Researcher: The target is a bacterial SseB protein N-terminal domain-containing protein: MAAFIKQANTYFVALYPQSGGSGRINFYCADDYRLYVIFTEDAASSTNTFNAGTKTGVAYADIVHFPYYIDLARNEKPVNVTFNPDATPPRFVIHSNEPIGEGEM

The starting antibody Fv, numbered sequentially along each chain: VH: QVQLVQSGAEVKKPGSSVKVSCKASGGTFKKFDLSWVRQAPGQGLEWMGGIEVKRGATNYAQKFQGRVTITADESTSTAYMELSSLRSEDTAVYYCARGVPLDDGGSYFFGFGLDIWGQGTTVTVSS VL: QSALTQPASVSASPGQSITISCTGTSSDVRNLPLVSWYQQHPGKAPKLLIFDVNIRASGVSHRFSGSKSGNTASLTISGLQAEDEADYYCSSSPSGVTIVFGTGTKVTVL

Computed backbone of the complex, before any changes:
């Protein structure tokens, strides 16, 4: 399955202070795709997965980067997720798609 | 295949405590997020609290804060729920249940559905 | 109000479709995060049907589907069968670390 892009429509955020500073952002995308980004202190010891049956990606990130993901999710319209399920391990990119300013071009 | 087997029925007097066990077989117990849910006769489901076994982190429903203690013993793959200061309204079936795991063994997650349930333990509180 | 609200009962004939609603209060729950659905037959432990709004648990029939709009989640049972007669509960996790169950719905197959 080739890489593809789904627009993120909503997201859910949780920060788990009682679990040593871990957190989560769930990106809910078009066509029932979703990406769960798990933020933890030991992200490097985990690997991304994709389940085609549930259209669900799981990615891991260092908790120190949590504020940057939140900034992107809150401030970029639209936010997109590129799904690359055939990569080894599966790859995901959370990105914007805003047009370049008209007057400067 | 993961299974959760709970300790047997208990009859208790008001003011006492009960400790229910939940033994896991299959899977990797350290990775489990376990919840305790009770159901009084003819009533709905009521979440009491849960534990992330890897970190020993617990969260309790406000109603039970101060009366409930949830623990886990990795060496025996067993979780425990202890409820103190029992009253007749604590008469219920008590379930342990596992949270839906995320693949690759690393996620810390409560509230993401409870996919495996123990058989339940009936606790009767009567004088 | 601390519970999610469900209708007390729903009934239909075999082969029909039913929908069970699950509604949070606007002051307590915003957009019902992390909705799950459970089936419980008398004397048995609950069984997970649906988690995170619309993901079917392993082995669950495609006759069960979930959806959400605003502060209301729905479980739909299509092609109703006699064994679907049970109690159904929704749940949500507004904090991401706790679980709140709905009031429960008794489904009767006529």
């Amino acid at each position: 399955m080739a890489a593809f892009i789904k627009q993120a429509n909503t997201y859910f955020v949780a920060l788990y202070p009682q679990s040593g500073g871990s957190g989560r952002i769930n990106f809910y995308c078009a066509d029932d795709y979703r990406l769960y980004v798990i933020f933890t202190e030991d992200a490097a010891s985990s690997t991304n997965t994709f389940n085609a049956g549930t259209k669900t990606g799981v990615a891991y990130a260092d908790i120190v980067h949590f504020p940057y993901y939140i900034d992107l999710a809150r401030n970029e319209k639209p936010v997109n997720v590129t799904f690359n399920p055939d990569a080894t391990p599966p790859r995901f990119v959370i990105h914007s798609n805003e047009p370049i300013g008209e007057g400067e071009m | 295949q993961v299974q959760l087997v709970q300790s047997g029925a208990e009859v208790k007097k008001p003011g006492s405590s009960v400790k229910v066990s939940c033994k896991a077989s299959g899977g990797t117990f350290k990775k489990f997020d376990l919840s305790w849910v009770r159901q009084a006769p003819g009533q709905g489901l009521e979440w009491m609290g849960g534990i992330e076994v890897k970190r020993g982190a617990t969260n309790y429903a406000q109603k039970f804060q101060g009366r409930v203690t949830i623990t886990a013993d990795e060496s025996t793959s067993t979780a425990y729920m202890e409820l103190s200061s029992l009253r007749s309204e604590d008469t219920a079936v008590y379930y342990c249940a596992r949270g839906v795991p995320l693949d690759d063994g690393g996620s810390y997650f409560f509230g993401f559905g409870l996919d495996i349930w123990g058989q339940g333990t009936t606790v009767t509180v009567s004088s | 109000q601390s519970a999610l609200t469900q209708p007390a009962s729903v009934s239909a004939s075999p082969g029909q479709s039913i929908t069970i609603s699950c509604t949070g209060t606007s002051s307590d729950v915003r957009n019902l995060p992390l909705v799950s659905w459970y089936q419980q037959h008398p004397g048995k432990a609950p069984k997970l049907l649906i988690f995170d709004v619309n993901i079917r648990a392993s082995g669950v029939s495609h006759r069960f589907s979930g959806s959400k709009s605003g502060n209301t989640a729905s479980l739909t049972i299509s092609g109703l069968q006699a064994e679907d007669e049970a109690d159904y509960y929704c749940s949500s996790s507004p904090s991401g670390v706790t679980i709140v169950f709905g009031t429960g719905t008794k489904v009767t197959v006529l």

Modeller: All structures and binding changes here come from a model's predictions for each variant, not from measurements.

Researcher: Is it true that heavy-chain S107Y would leave binding unaffected?

Modeller: Yes, predicted binding is essentially unaffected. This CDR-H3 serine has no stable contact, whereas tyrosine rests against target I38 and Y60. Other contacts disappear, including heavy-chain K54's salt bridge to target D42, perhaps offsetting the gain. The starting design remains the reference.

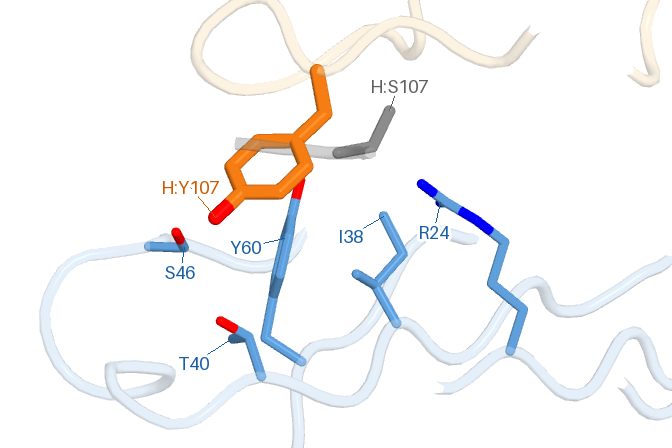
Heavy-chain S107Y near target I38 and Y60, with the old side chain gray, the new orange and target residues blue. The close-ups each come from a single predicted structure, whose polar contacts are dashed; only those that persist from model to model count as bonds in the text.

Researcher: Is the binder improved by heavy-chain D103E/D104T/F109W with light-chain G96L?

Modeller: It appears not; predicted binding worsens sharply. In the reference, both CDR-H3 aspartates graze target T49 and Y60, heavy-chain F109 lies against target R24, and light-chain G96 in CDR-L3 skims target F12, A14 and Y16. The variant cannot be placed reliably, so no single mutation can be blamed.

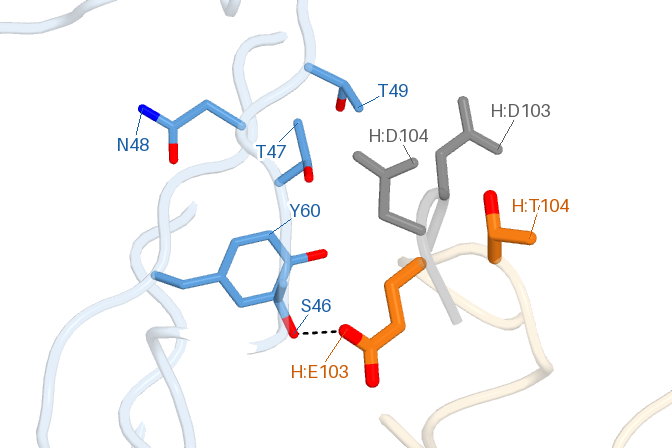
Heavy-chain D103E/D104T near target S46, T47, T49 and Y60.

Researcher: Would one anticipate heavy-chain G105Q to bind less well than the reference?

Modeller: No; one would anticipate better binding. The CDR-H3 glycine holds nothing, while glutamine hydrogen-bonds to the backbone of target T47, in a loop. Heavy-chain D103 also gains a hydrogen bond to target Y60, though the K54 salt bridge goes. A long polar side chain probably helps anchor CDR-H3. This becomes the reference.

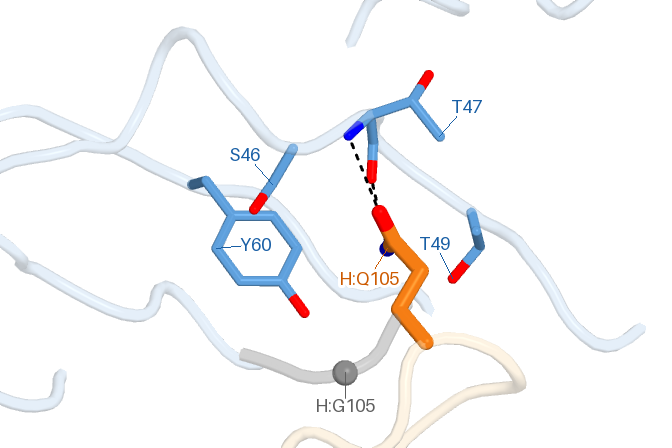
Heavy-chain G105Q near target S46, T47, T49 and Y60.

Researcher: Does heavy-chain F112L with light-chain D52L make a better binder?

Modeller: No, a much worse one by prediction, with no dependable pose. Heavy-chain F112 in CDR-H3 normally leans on target Y36. Light-chain D52 in CDR-L2 hydrogen-bonds to target Y28 and Y36 and forms a salt bridge with R34. Leucine can supply neither the aromatic ring nor those polar bonds, so either loss could matter.

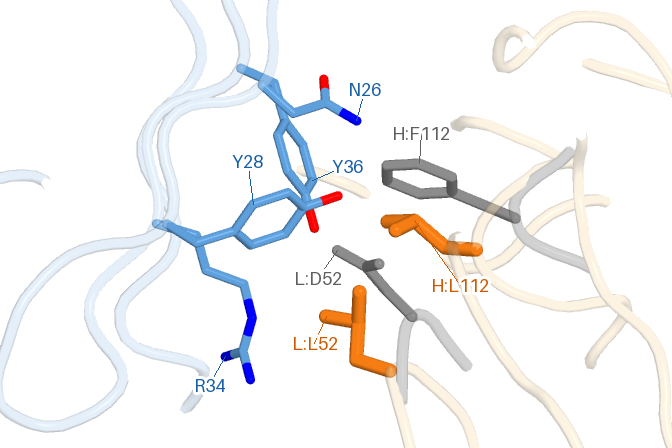
Light-chain D52L and heavy-chain F112L near target Y28, R34 and Y36.

Researcher: Would heavy-chain D103I/F109P/F112P with light-chain N54S leave binding unaffected?

Modeller: No, predicted binding drops steeply, and the model finds no convincing pose. In the reference, heavy-chain D103 bonds to target Y60, the phenylalanines cover target R24 and Y36, and light-chain N54 in CDR-L2 bonds to target R34. The prolines remove rings and may distort CDR-H3, but their effect isn't separable from the rest.

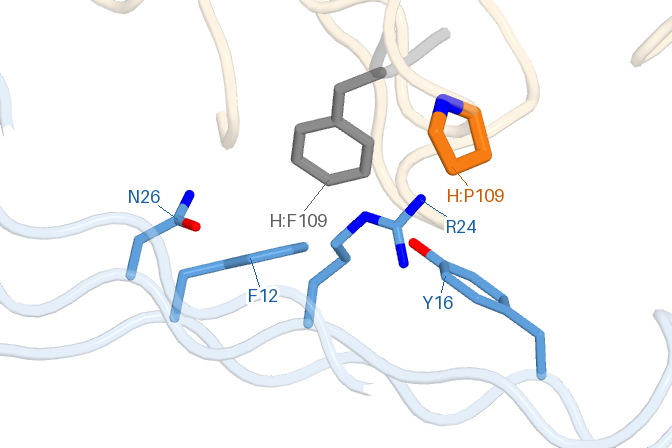
Heavy-chain F109P, overlaid on the reference pose, near target F12, Y16, R24 and N26.

Researcher: Is the binder improved by heavy-chain Y108F?

Modeller: It appears not; the prediction hardly changes. This CDR-H3 tyrosine only brushes target R24, and phenylalanine bonds to R24 through the backbone. The hydroxyl seems dispensable, and the reference stays.

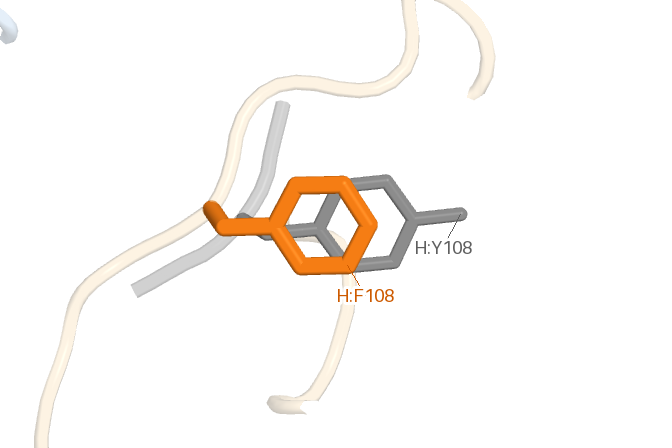
Heavy-chain Y108F, with no target residue close enough to be drawn.

Researcher: Would one expect heavy-chain D103N/Y108F to bind less well than the reference?

Modeller: No; better binding is expected. Asparagine keeps the aspartate's hydrogen bond to target Y60 and adds one to T49, while giving up contact with V58. Heavy-chain F108 merely grazes target R24. Since Y108F alone is neutral, D103N is the likely source, perhaps because an amide can donate hydrogen bonds as well as accept them. Both mutations enter the reference.

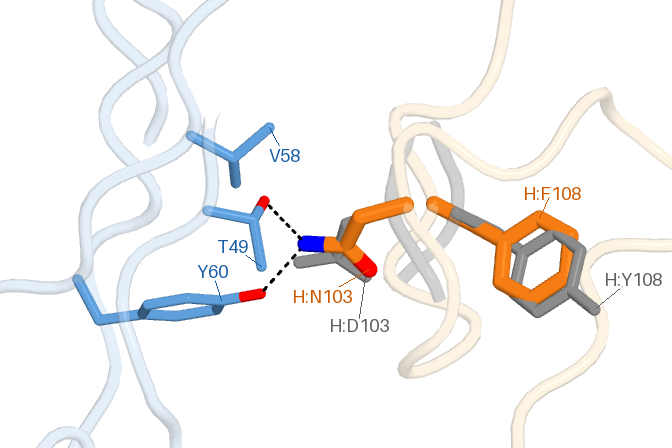
Heavy-chain D103N/Y108F with target T49, V58 and Y60.

Researcher: Does heavy-chain E52L/R55K/F110L with light-chain V97I make a better binder?

Modeller: Yes, it is predicted to. In CDR-H2, position 52 has no lasting contact either way, and 55 loses its faint touch on target S19 and S22. Heavy-chain L110 newly brushes target R24, and light-chain I97 sits on target Y16 as valine does. Elsewhere, heavy-chain F108 settles onto target I38 and T40 and heavy-chain Q105 onto target S46, while heavy-chain S107 leaves target Y60. The benefit may be an indirect reseating of CDR-H3, attributable to no single mutation. All four carry forward.

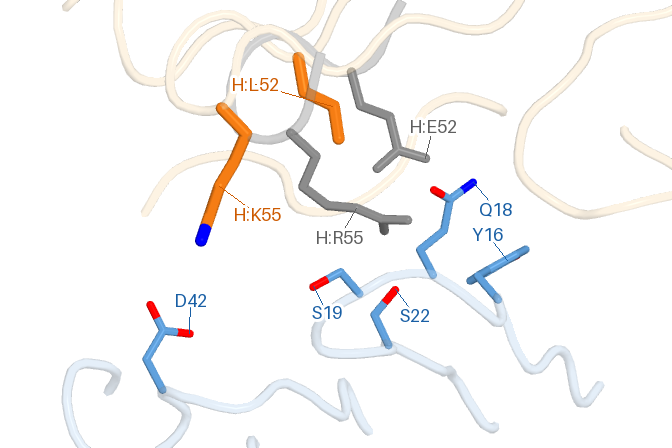
Heavy-chain E52L/R55K near target Y16, S19, S22 and D42.

Researcher: Is it true that light-chain I55Q would leave binding unaffected?

Modeller: No, modelled binding falls sharply. This CDR-L2 isoleucine nestles against target R34 and T54; glutamine keeps only R34. Heavy-chain Q105 also loses target S46, and light-chain G96 its backbone bond to target R24. A branched hydrophobic side chain probably fits these residues' nonpolar parts better than a flexible amide.

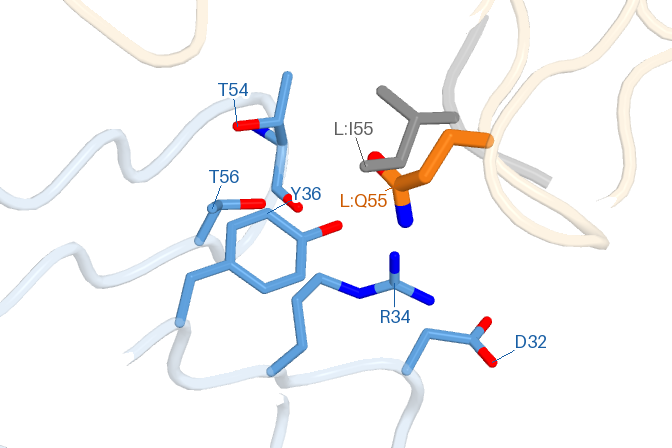
Light-chain I55Q near target R34, Y36 and T54.

Researcher: Is the binder improved by heavy-chain S107N?

Modeller: It appears not; predicted binding is about the same. Neither residue holds the target steadily, and heavy-chain Q105 loses target S46 at little apparent cost. Heavy-chain 107 seems tolerant of uncharged replacements. The reference stays.

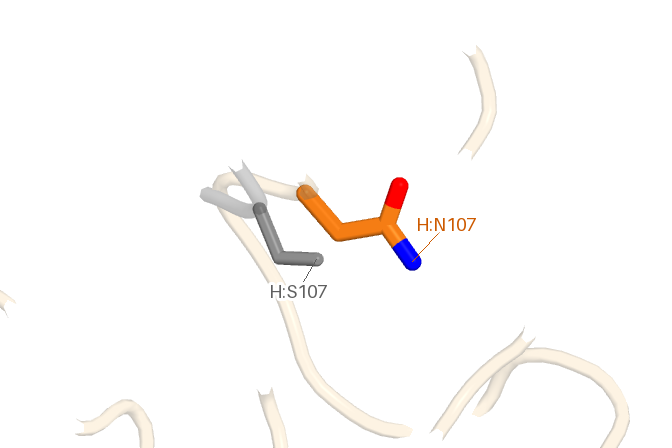
Heavy-chain S107N, with no target residue close enough to be drawn.

Researcher: Would one anticipate heavy-chain N103D/Q105D/S107D/F108Y to bind less well than the reference?

Modeller: Yes, much weaker binding is anticipated. Heavy-chain 103 keeps target Y60 but loses T49, 105 lets go of target S46, T47 and Y60, and 107 still holds nothing. Heavy-chain 108 comes off target I38, T40 and Y60, and neighbouring F109 loses packing too. Clustering aspartates around heavy-chain D104 may disrupt CDR-H3 through repulsion, though no mutation is isolated.

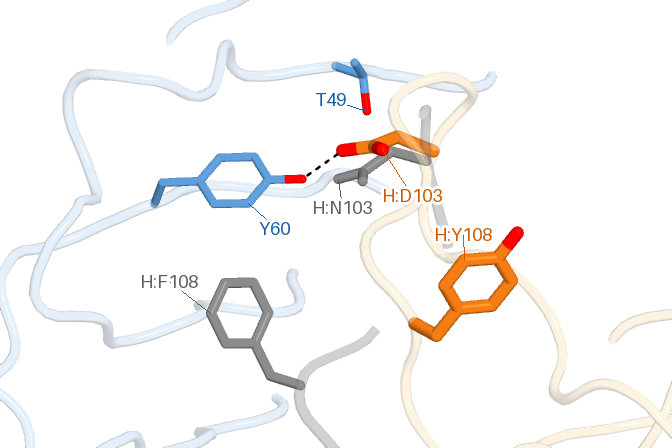
Heavy-chain N103D/F108Y near target T49 and Y60, with the reference overlaid on the variant's pose.

Researcher: Does light-chain L34Y make a better binder?

Modeller: No, a worse one in the prediction. This CDR-L1 leucine rests on target F12. Tyrosine keeps that contact and adds packing and a hydrogen bond with target N26. The contacts don't explain the decline; gaining them is no guarantee of improvement.

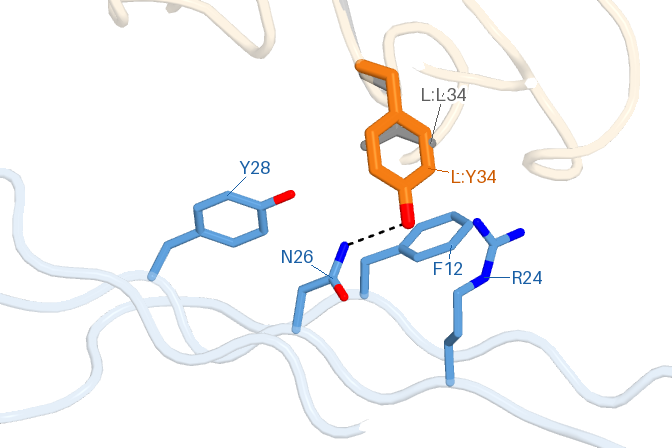
Light-chain L34Y near target F12, R24, N26 and Y28.

Researcher: Would heavy-chain N103L leave binding unaffected?

Modeller: No, a large drop is predicted. Leucine resembles asparagine in size but cannot make its hydrogen bonds to target T49 and Y60, and lies against I38 instead. CDR-H3 contacts rearrange, with Q105 losing target S46 and T47, and F108 losing target T40. The polar bonds at 103 probably keep this loop in register.

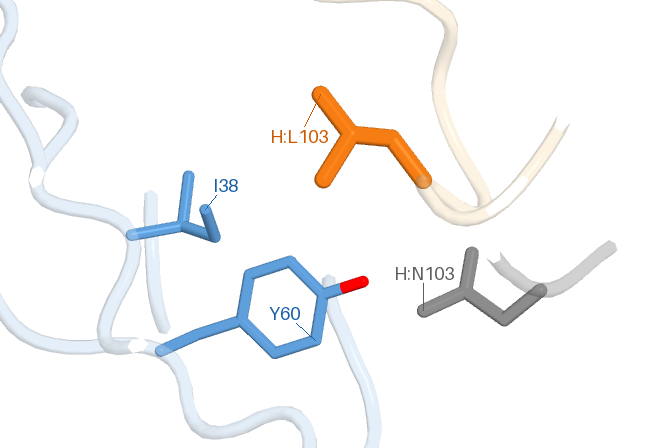
Heavy-chain N103L near target I38 and Y60, with the reference overlaid on the variant's pose.

Researcher: Is the binder improved by heavy-chain L102Q?

Modeller: It appears not; predicted binding worsens greatly. This CDR-H3 leucine sits against target Y36 and V58, which glutamine only skims. Heavy-chain N103 loses its hydrogen bonds to target T49 and Y60, and a new one from heavy-chain D104 to target S46 doesn't compensate. The leucine seems to be a hydrophobic anchor that also positions its neighbour.

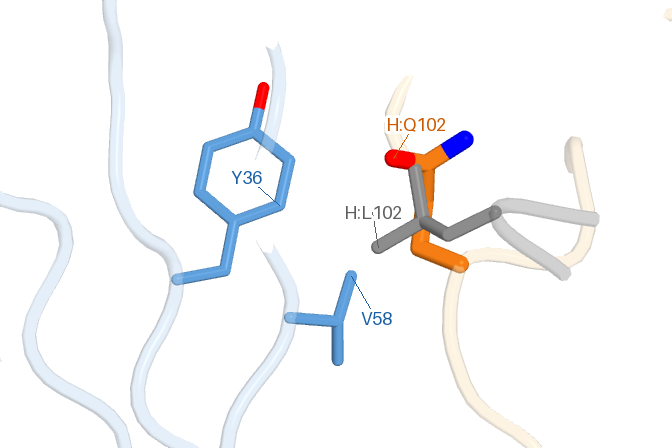
Heavy-chain L102Q near target Y36 and V58.

Researcher: Would one expect heavy-chain L110N with light-chain N54R to bind less well than the reference?

Modeller: Yes, weaker binding is expected. Heavy-chain 110 just brushes target R24 either way. Light-chain 54 trades hydrogen bonds with target D32 and R34 for a salt bridge to D32. Light-chain D52 loses its backbone bond to target R34, and heavy-chain F109 loses target G23. Arginine may sit poorly beside the positive R34, but L110N could contribute.

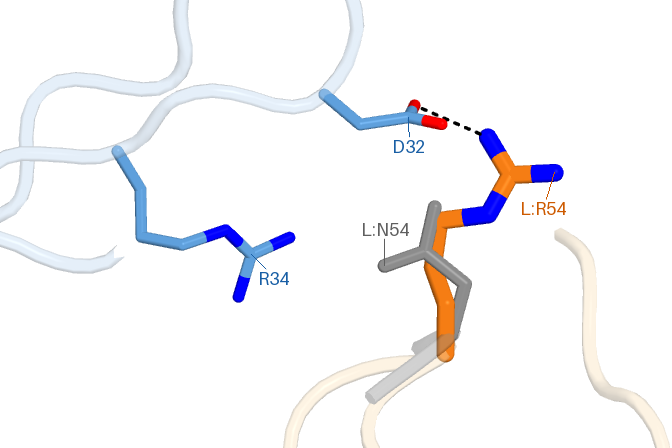
Light-chain N54R near target D32 and R34.

Researcher: Which design is best overall?

Modeller: The reference from round eight, carrying heavy-chain E52L/R55K/D103N/G105Q/Y108F/F110L and light-chain V97I. It is predicted to bind far better than the start, with moderate confidence in the interface.

Its sequence is: VH: QVQLVQSGAEVKKPGSSVKVSCKASGGTFKKFDLSWVRQAPGQGLEWMGGILVKKGATNYAQKFQGRVTITADESTSTAYMELSSLRSEDTAVYYCARGVPLNDQGSFFLGFGLDIWGQGTTVTVSS VL: QSALTQPASVSASPGQSITISCTGTSSDVRNLPLVSWYQQHPGKAPKLLIFDVNIRASGVSHRFSGSKSGNTASLTISGLQAEDEADYYCSSSPSGITIVFGTGTKVTVL

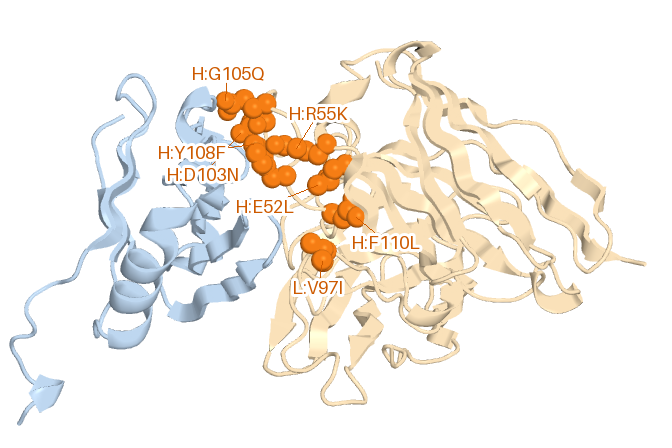
The final complex, with the target pale blue, the binder pale orange and changed side chains as orange spheres.

Researcher: What does this target want from a binder?

Modeller: The predictions favor hydrophobic packing across its strands, held in place by polar bonds. On the heavy chain, they favor leucine at 102 against target Y36 and V58, and neutral amides at 103 and 105 for target T49, Y60 and the T47 backbone. Rings at heavy-chain 108, 109 and 112 cover target I38, R24 and Y36, though the need for the last two is not tested alone.

On the light chain, they favor isoleucine at 55 against target R34 and T54, and leucine over tyrosine at 34 against target F12. Light-chain D52 and N54 supply bonds around target R34, and I97 covers target Y16; none is tested alone.

The predictions argue against glutamine at heavy-chain 102 or light-chain 55 and leucine at heavy-chain 103. Less certainly, since they come in combination, they disfavor prolines or clustered aspartates in CDR-H3, leucine at light-chain 52 and arginine at light-chain 54.